# Binder substitutions against an Arsenicicoccus SLT domain protein

The target is a transglycosylase SLT domain-containing protein from Arsenicicoccus.

Target sequence: MKTRLRALIEQVAAEHGVDRRLALAVGLQESGWRQDVTSHVGARGAMQVMPANARWASALAGRRLDLGDARDNVTAGVVILKQLQATAGSEDAAIGAYYQGLPSVTQRGMYRETRRYVASVKAHRSRM

Starting minibinder sequence: DDEAEELFIRLLNKFFQIANSPNPDEAAFEELYAEIERSLPPDEIAEIRRQQEDFKAGEYPKH

Modelled complex:
């Protein structure tokens, strides 16, 4: 199960030109590479994508994405991360914005919990 | 309905294609905005404009 999600994340990251280790690290941080998780605030699946962001992710991907489907969920997270890398100004800011949102990171800087999130993702990536 | 959702996604995808190009063309944005206004109902026009404003700052994904 985790092996299937790991391979899927690697495949989708490669398809979109996103570093596979970064995508894997975010997926590990968000769900432990499980699609069957939903957070208490409604974040869905392997990449913990909020339903409110499904339309944005679908537009980035150029097709309708179903967050209940493992491939579509991974695709959503990967294309969001790709867009954040294009606009955030640094990789740390892009990772932080995945958690906190880019407007908030840009205007207020990273909160303490966001910095911990970034450090955790980077630690995951260094082991991959 | 599915057709309306596909249209919304297609129009917002066009926004990102223009916005992410090396040299975004203002005339292309103007044509897109005109297409949005004639193609979508008022509540969907408002939603796509909100998405466009959020593009400047990124949407806040939650885990």
């Amino acid at each position: 199960m985790k092996t299937r999600l790991r391979a899927l994340i690697e495949q989708v990251a490669a398809e979109h030109g996103v570093d596979r280790r970064l995508a894997l690290a975010v997926g590990l941080q968000e769900s432990g590479w499980r699609q069957d998780v939903t957070s208490h605030v409604g974040a869905r699946g392997a990449m913990q994508v909020m339903p409110a962001n499904a339309r944005w992710a679908s537009a980035l991907a150029g097709r309708r994405l179903d967050l209940g489907d493992a491939r579509d969920n991974v695709t959503a997270g990967v294309v969001i991360l790709k867009q954040l890398q294009a606009t955030a100004g640094s990789e740390d800011a892009a990772i932080g914005a995945y958690y906190q949102g880019l407007p908030s990171v840009t205007q207020r800087g990273m909160y303490r919990e966001t910095r911990r999130y970034v450090a955790s993702v980077k630690a995951h990536r260094s082991r991959m | 309905d599915d057709e309306a959702e596909e249209l919304f996604i297609r129009l917002l995808n066009k926004f990102f294609q223009i916005a992410n190009s090396p040299n975004p063309d203002e005339a292309a944005f103007e044509e897109l905005y005109a297409e949005i206004e004639r193609s979508l109902p008022p509540d969907e026009i408002a939603e796509i404009r909100r998405q466009q404003e959020d593009f400047k700052a990124g949407e806040y994904p939650k885990h």

All structures and outcomes here are computed predictions, and none has been measured in the laboratory.

## Helix 1, helix 3 and the terminal residue

Binder Phe16, in helix 1, rests against target Trp56, Ala59 and Leu60. Does Phe16→His make the binder less effective?

Prediction: Yes, far less effective, and no reliable binding pose emerges. Polar histidine probably suits this hydrophobic patch poorly. The starting design remains the parent sequence, on which the next variant is built.

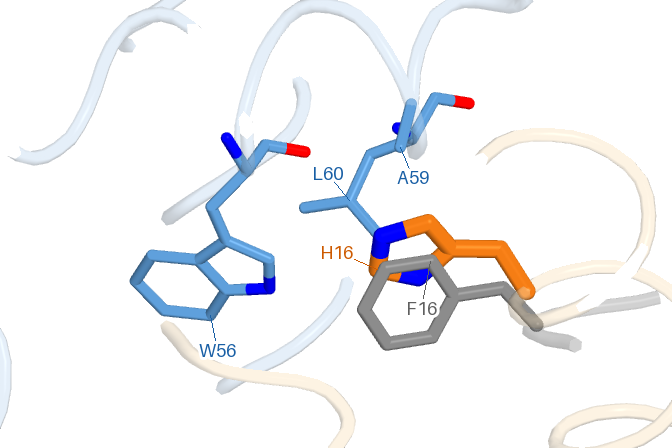
Phe16→His overlaid on the parent pose near target Trp56, Ala59 and Leu60, with the old side chain gray, the new one orange and target residues blue. These views use one predicted model apiece and draw its polar contacts as dashes; the text follows the consensus of the predictions, so the two can differ.

Binder Asp2, in helix 1, forms a salt bridge with target Arg64, while binder Ala57, in helix 3, has no steady contact. Does combining Asp2→Tyr and Ala57→Tyr raise, lower or preserve binding?

Prediction: It roughly preserves binding. The pose shifts, with Tyr2 against target Arg64 and Tyr57 against target Pro103. New packing may offset the lost salt bridge. Neither substitution is kept.

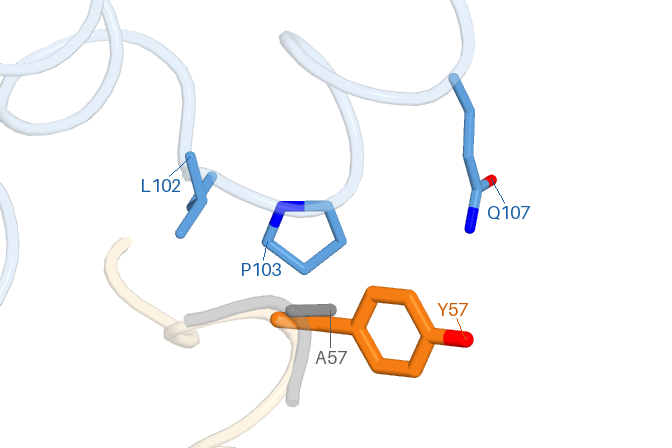
Ala57→Tyr beside target Leu102, Pro103 and Gln107.

His63 ends the binder's C-terminal loop and contacts target Glu30, Gln48 and Tyr99. Can His63→Tyr be regarded as beneficial?

Prediction: No, it is detrimental and is dropped. The binder's placement becomes uncertain, perhaps because a larger, neutral ring fits poorly beside the target's acidic Glu30.

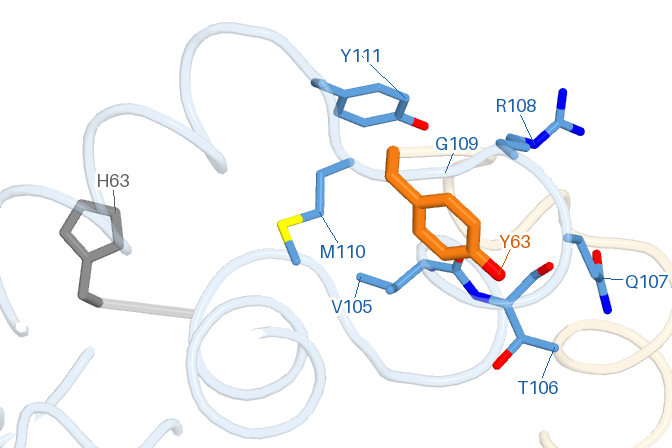
His63→Tyr overlaid on the parent pose, with target residues Val105 through Tyr111.

In binder helix 1, Glu5 pairs with target Arg55 and touches target Arg64. Binder Asn13 hydrogen-bonds to the backbone of target Ala59 and lies against target Ala59 and Gly62. Should I prioritize Glu5→Tyr with Asn13→Lys?

Prediction: No, deprioritize it; expected binding falls sharply, with no dependable pose. Removing an acid and adding a base near the target's arginines is plausibly unfavorable, though the two effects cannot be separated.

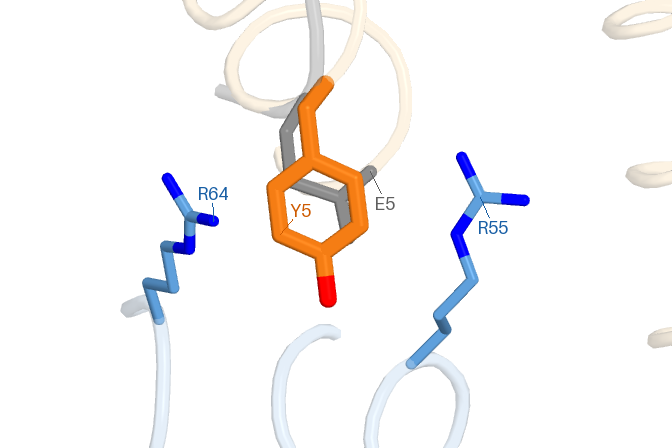
Glu5→Tyr overlaid on the parent pose near target Arg55 and Arg64.

Binder Gln51, in helix 3, only grazes target Trp56. Is the Gln51→Val variant a poorer binder than the parent sequence?

Prediction: Yes, a much poorer one, lacking a convincing pose, and it is discarded. So faint a contact hardly explains this. Short, β-branched valine may weaken the helix or fail to reach the target.

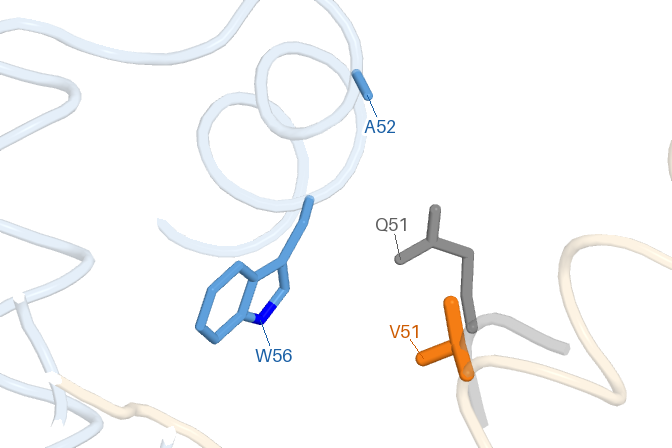
Gln51→Val overlaid on the parent pose near target Ala52 and Trp56.

Binder Asn13 meets target Ala59 and Gly62, hydrogen-bonding to the former's backbone. Does the Asn13→Ala variant retain, exceed or fall short of the parent sequence's binding?

Prediction: It roughly retains it, but is not adopted. Ala13 keeps only the packing against target Ala59, so the hydrogen bond seems dispensable in this parent sequence.

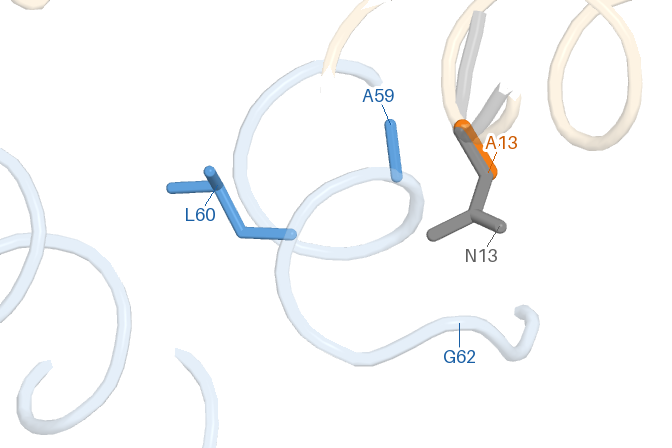
Asn13→Ala beside target Ala59, Leu60 and Gly62.

In binder helix 1, Asp2 pairs with target Arg64, and Phe8 leans on target Arg55. Does Asp2→Lys with Phe8→Tyr make the binder less effective?

Prediction: Yes, far less effective, with no well-defined complex, so both are dropped. Lysine may be repelled by target Arg64, although tyrosine's added hydroxyl could also contribute.

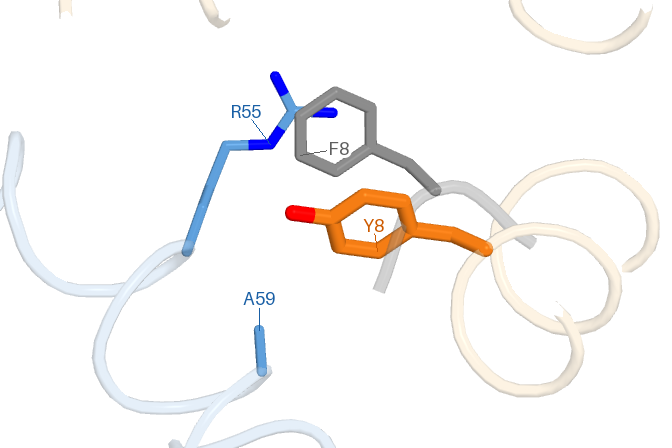
Phe8→Tyr overlaid on the parent pose near target Arg55 and Ala59.

## The C-terminal loop

Binder Pro61 lightly brushes target Asn53 and Gly101. Does Pro61→Ile raise, lower or preserve binding?

Prediction: It roughly preserves binding, and proline stays. Ile61 skims target Tyr99 and Gln100. Binder Lys62 gains a salt bridge to target Glu30 and takes over from binder His63 in touching target Gln48. The loop appears to rearrange its contacts without net benefit.

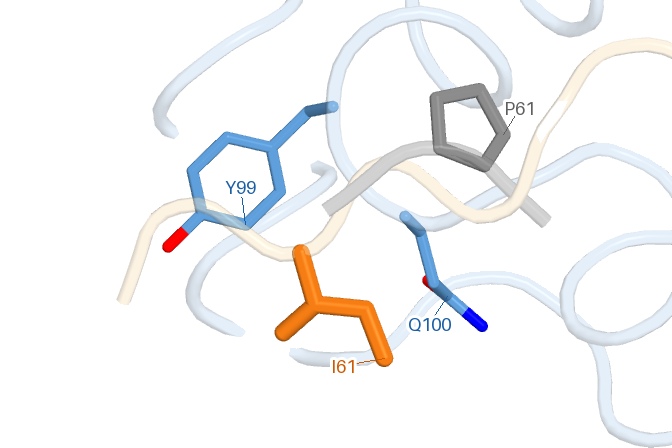
Pro61→Ile near target Tyr99 and Gln100, with the parent overlaid on the variant's pose.

Binder Tyr60, in the same loop, makes only glancing contact with target Gly101. Can Tyr60→Phe be regarded as beneficial?

Prediction: Yes, it is beneficial and enters the parent sequence. Phe60 settles against target Trp56 and Gln83, while binder Lys62 reaches target Tyr99. Without its hydroxyl, the ring is probably easier to bury beside the tryptophan.

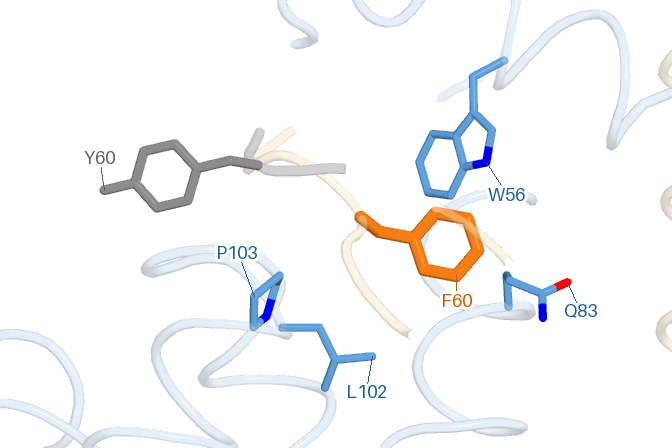
Tyr60→Phe near target Trp56, Gln83, Leu102 and Pro103, with the parent overlaid on the variant's pose.

Binder His63 now lies against target Glu30, Gln48 and Tyr98, with hydrogen bonds to target Glu30, Met50, Asn53 and Tyr98. Should I prioritize His63→Arg?

Prediction: Yes, prioritize it; modelled binding rises, and it is carried forward. Arg63 forms a salt bridge with target Glu30 and hydrogen-bonds to the target backbone at Gln48, Tyr98 and Tyr99. Its positively charged guanidinium group likely complements both the acid and the backbone oxygens.

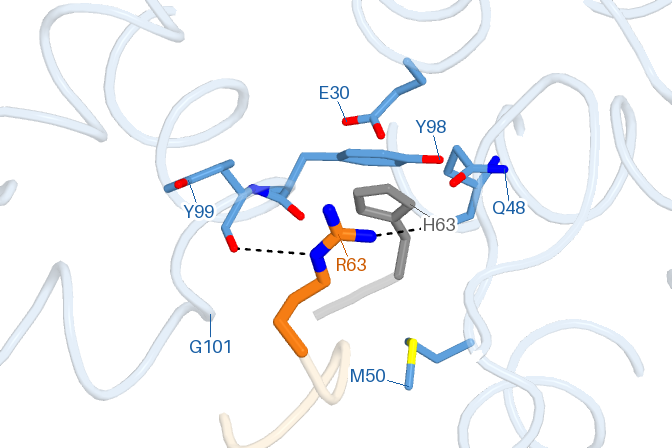
His63→Arg near target Glu30, Gln48, Tyr98 and Tyr99, with the parent overlaid on the variant's pose.

## The helices facing target Arg55 through Arg64

Binder Phe16 covers target Trp56, Ala59 and Leu60, while binder Glu47, in helix 3, just reaches target Arg55. Is the variant with Phe16→Met and Glu47→Lys a poorer binder than the parent sequence?

Prediction: Yes, much poorer, with no trustworthy pose, and it is set aside. The hydrophobic patch may need a nonpolar ring, or lysine may repel target Arg55. This variant cannot distinguish the two.

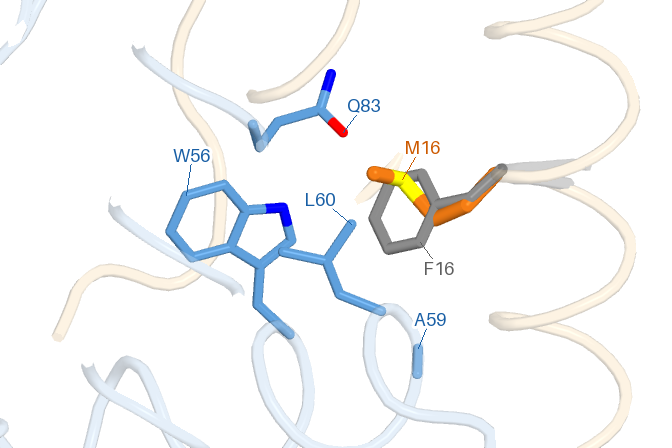
Phe16→Met overlaid on the parent pose near target Trp56, Ala59, Leu60 and Gln83.

Binder Glu6, in helix 1, rests on target Arg64, and binder Gln51 grazes target Arg55 and Trp56. Does the variant with Glu6→Asp and Gln51→Met retain, exceed or fall short of the parent sequence's binding?

Prediction: It far exceeds it and becomes the parent sequence. Asp6 forms a salt bridge with target Arg64, and Met51 packs against target Arg55 and Trp56. The shorter acid may place its charge better, and flexible, nonpolar methionine may fit the tryptophan's surface. Neither can be credited alone.

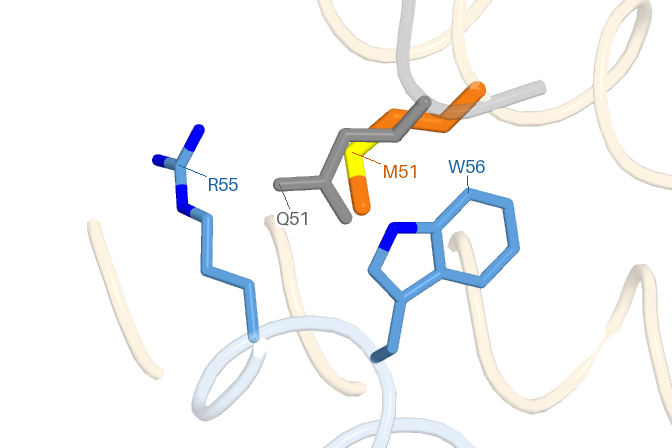
Gln51→Met beside target Arg55 and Trp56.

Binder Asn13 still touches target Ala59 and Gly62 and keeps its hydrogen bond to the target backbone. Does Asn13→Ala raise, lower or preserve binding in this parent sequence?

Prediction: It lowers binding, so asparagine stays. Ala13 again touches only target Ala59, so the local contacts do not explain why the same substitution was neutral earlier. The hydrogen bond may matter more now that the rest of the interface has changed.

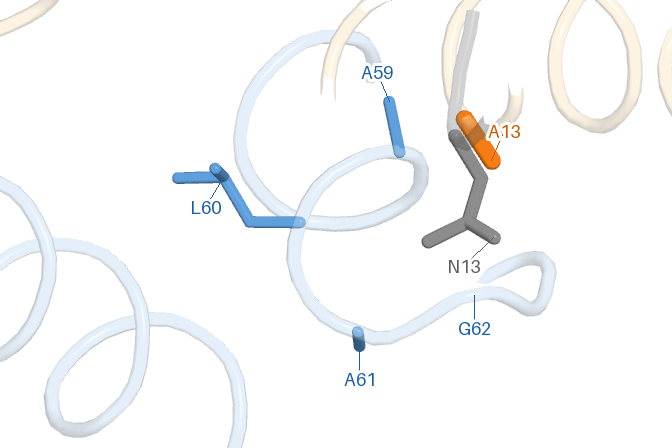
Asn13→Ala beside target Ala59, Leu60, Ala61 and Gly62.

## The loop and helices together

Binder Glu47 sits at the fringe of target Arg55, and Glu59, in the binder's loop, rests on target Pro103. Can Glu47→Asn with Glu59→Arg be regarded as beneficial?

Prediction: Yes, the pair is beneficial, and both are kept. The new residues touch the same partners as the old, so their own contacts do not explain the gain. Binder Phe60 acquires a backbone-to-backbone hydrogen bond with target Leu102, which may seat the loop better despite lost loop contacts with target Gly101 and Asn53.

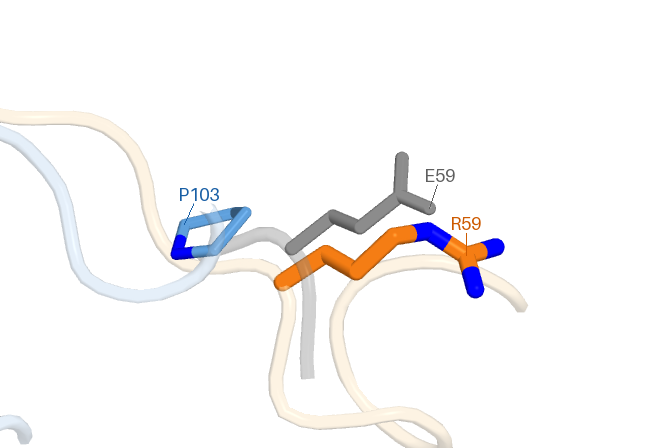
Glu59→Arg beside target Pro103.

Binder Asp2 packs and forms a salt bridge with target Arg64, while binder Pro61 now lies against target Asn53 and Trp56. Should I prioritize Asp2→Glu with Pro61→Ile?

Prediction: No, deprioritize it; computed binding falls steeply. Glu2 touches target Arg64 without the salt bridge. Ile61 meets target Trp56 and Ile80 and replaces binder Phe60 as the backbone partner of target Leu102, while binder Arg59 leaves target Pro103. The lost charge pair, a displaced loop or both could be responsible.

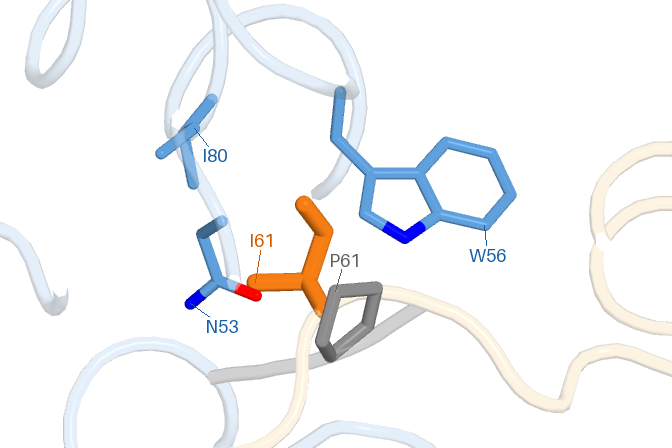
Pro61→Ile beside target Asn53, Trp56 and Ile80.

## The contact faces of helices 1 and 3

Binder Asn13 lies against target Ala59 and Gly62, hydrogen-bonded to the Ala59 backbone. Is the Asn13→Arg variant a poorer binder than the parent sequence?

Prediction: Yes, far poorer, and it is not kept. Arg13 retains those contacts and adds a hydrogen bond to the backbone of target Leu60. However, binder Ile9 loses target Arg63, and binder Asn20 loses its hydrogen bond to target Gln83. A long, positive side chain near the target's arginines may nudge helix 1 out of place.

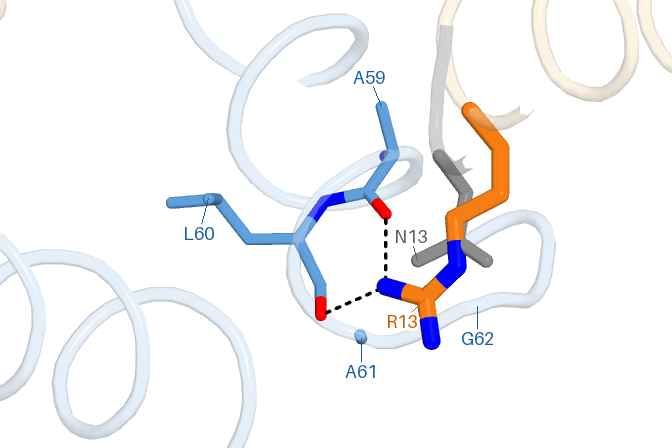
Asn13→Arg beside target Ala59, Leu60, Ala61 and Gly62.

Binder Phe8 leans on target Arg55, and binder Phe55, in helix 3, contacts target Trp56 and Gln83. Does the variant with Phe8→Glu and Phe55→Met retain, exceed or fall short of the parent sequence's binding?

Prediction: It falls far short and is dropped, having no reliable pose. Lost aromatic packing at either position probably outweighs any attraction between Glu8 and target Arg55.

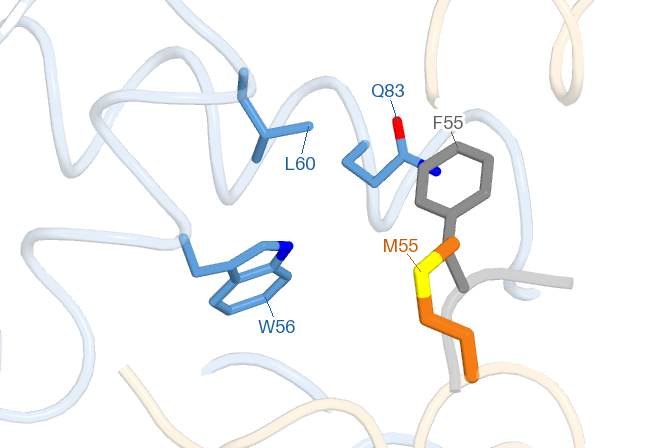
Phe55→Met near target Trp56, Leu60 and Gln83.

Target Arg55 packs against binder Phe8 and forms a salt bridge with Glu44 of binder helix 3. Does Phe8→Glu with Glu44→Arg make the binder less effective?

Prediction: Yes, far less effective, and neither is adopted. The binder cannot be placed with confidence. The new acid apparently fails to compensate for removing the ring and reversing the charge of the arginine's partner.

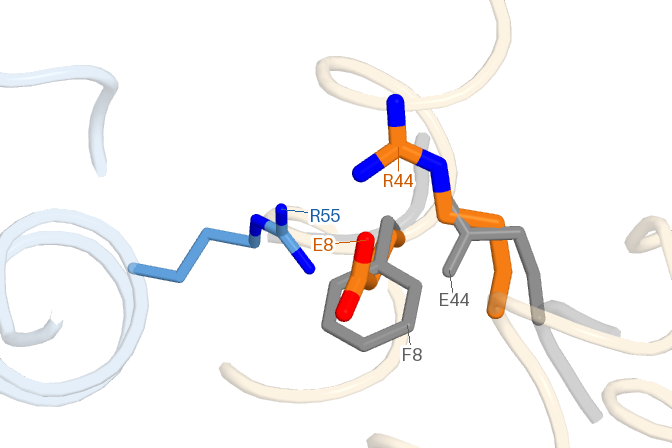
Glu44→Arg and Phe8→Glu near target Arg55.

Binder Glu5 pairs with target Arg55 and touches target Arg64, while binder Met51 lies against target Arg55 and Trp56. Can Glu5→Lys with Met51→Phe be regarded as beneficial?

Prediction: No, it is strongly detrimental, and the parent sequence stands. The pose becomes uncertain. Lysine probably repels the target's arginines, and a rigid ring may not fit where methionine does, but neither effect is isolated.

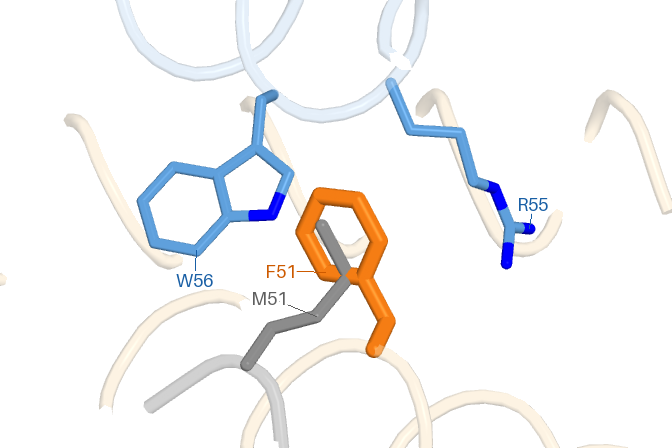
Met51→Phe overlaid on the parent pose near target Arg55 and Trp56.

## The whole interface

The best design carries Glu6→Asp, Glu47→Asn, Gln51→Met, Glu59→Arg, Tyr60→Phe and His63→Arg. It is predicted to bind far better than the starting design, through a confidently modelled interface.

Final sequence: DDEAEDLFIRLLNKFFQIANSPNPDEAAFEELYAEIERSLPPDEIANIRRMQEDFKAGRFPKR

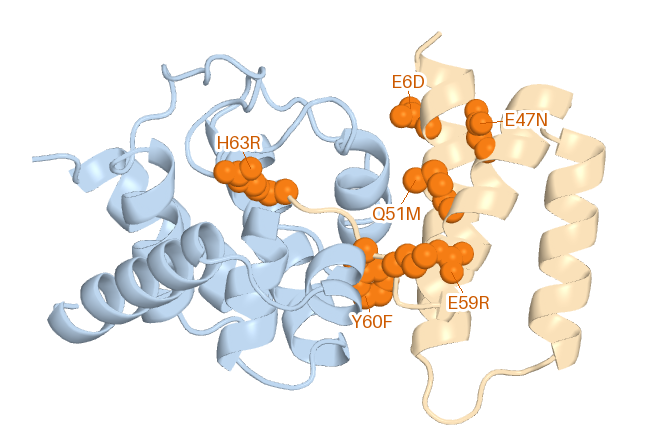
The final complex, with the target pale blue, the binder pale orange and side chains that differ from the start as orange spheres.

The predictions favor acids facing target Arg55 and Arg64, supplied by binder Asp2, Glu5, Asp6 and Glu44. They favor nonpolar packing around target Arg55 and Trp56, with phenylalanine at binder positions 8, 16, 55 and 60 and flexible methionine at 51. Compact, polar Asn13 on the binder suits the backbone of target Ala59, and the binder's terminal Arg63 suits target Glu30 and the nearby backbone. Single substitutions support the choices at 13, 16, 60 and 63, while the others rest on contacts and paired substitutions.

The predictions disfavor histidine at binder position 16, valine at 51, tyrosine at 63, and arginine or, depending on the parent sequence, alanine at 13. Paired substitutions also argue against placing positive charge near the target's arginines or giving up the binder's interface phenylalanines.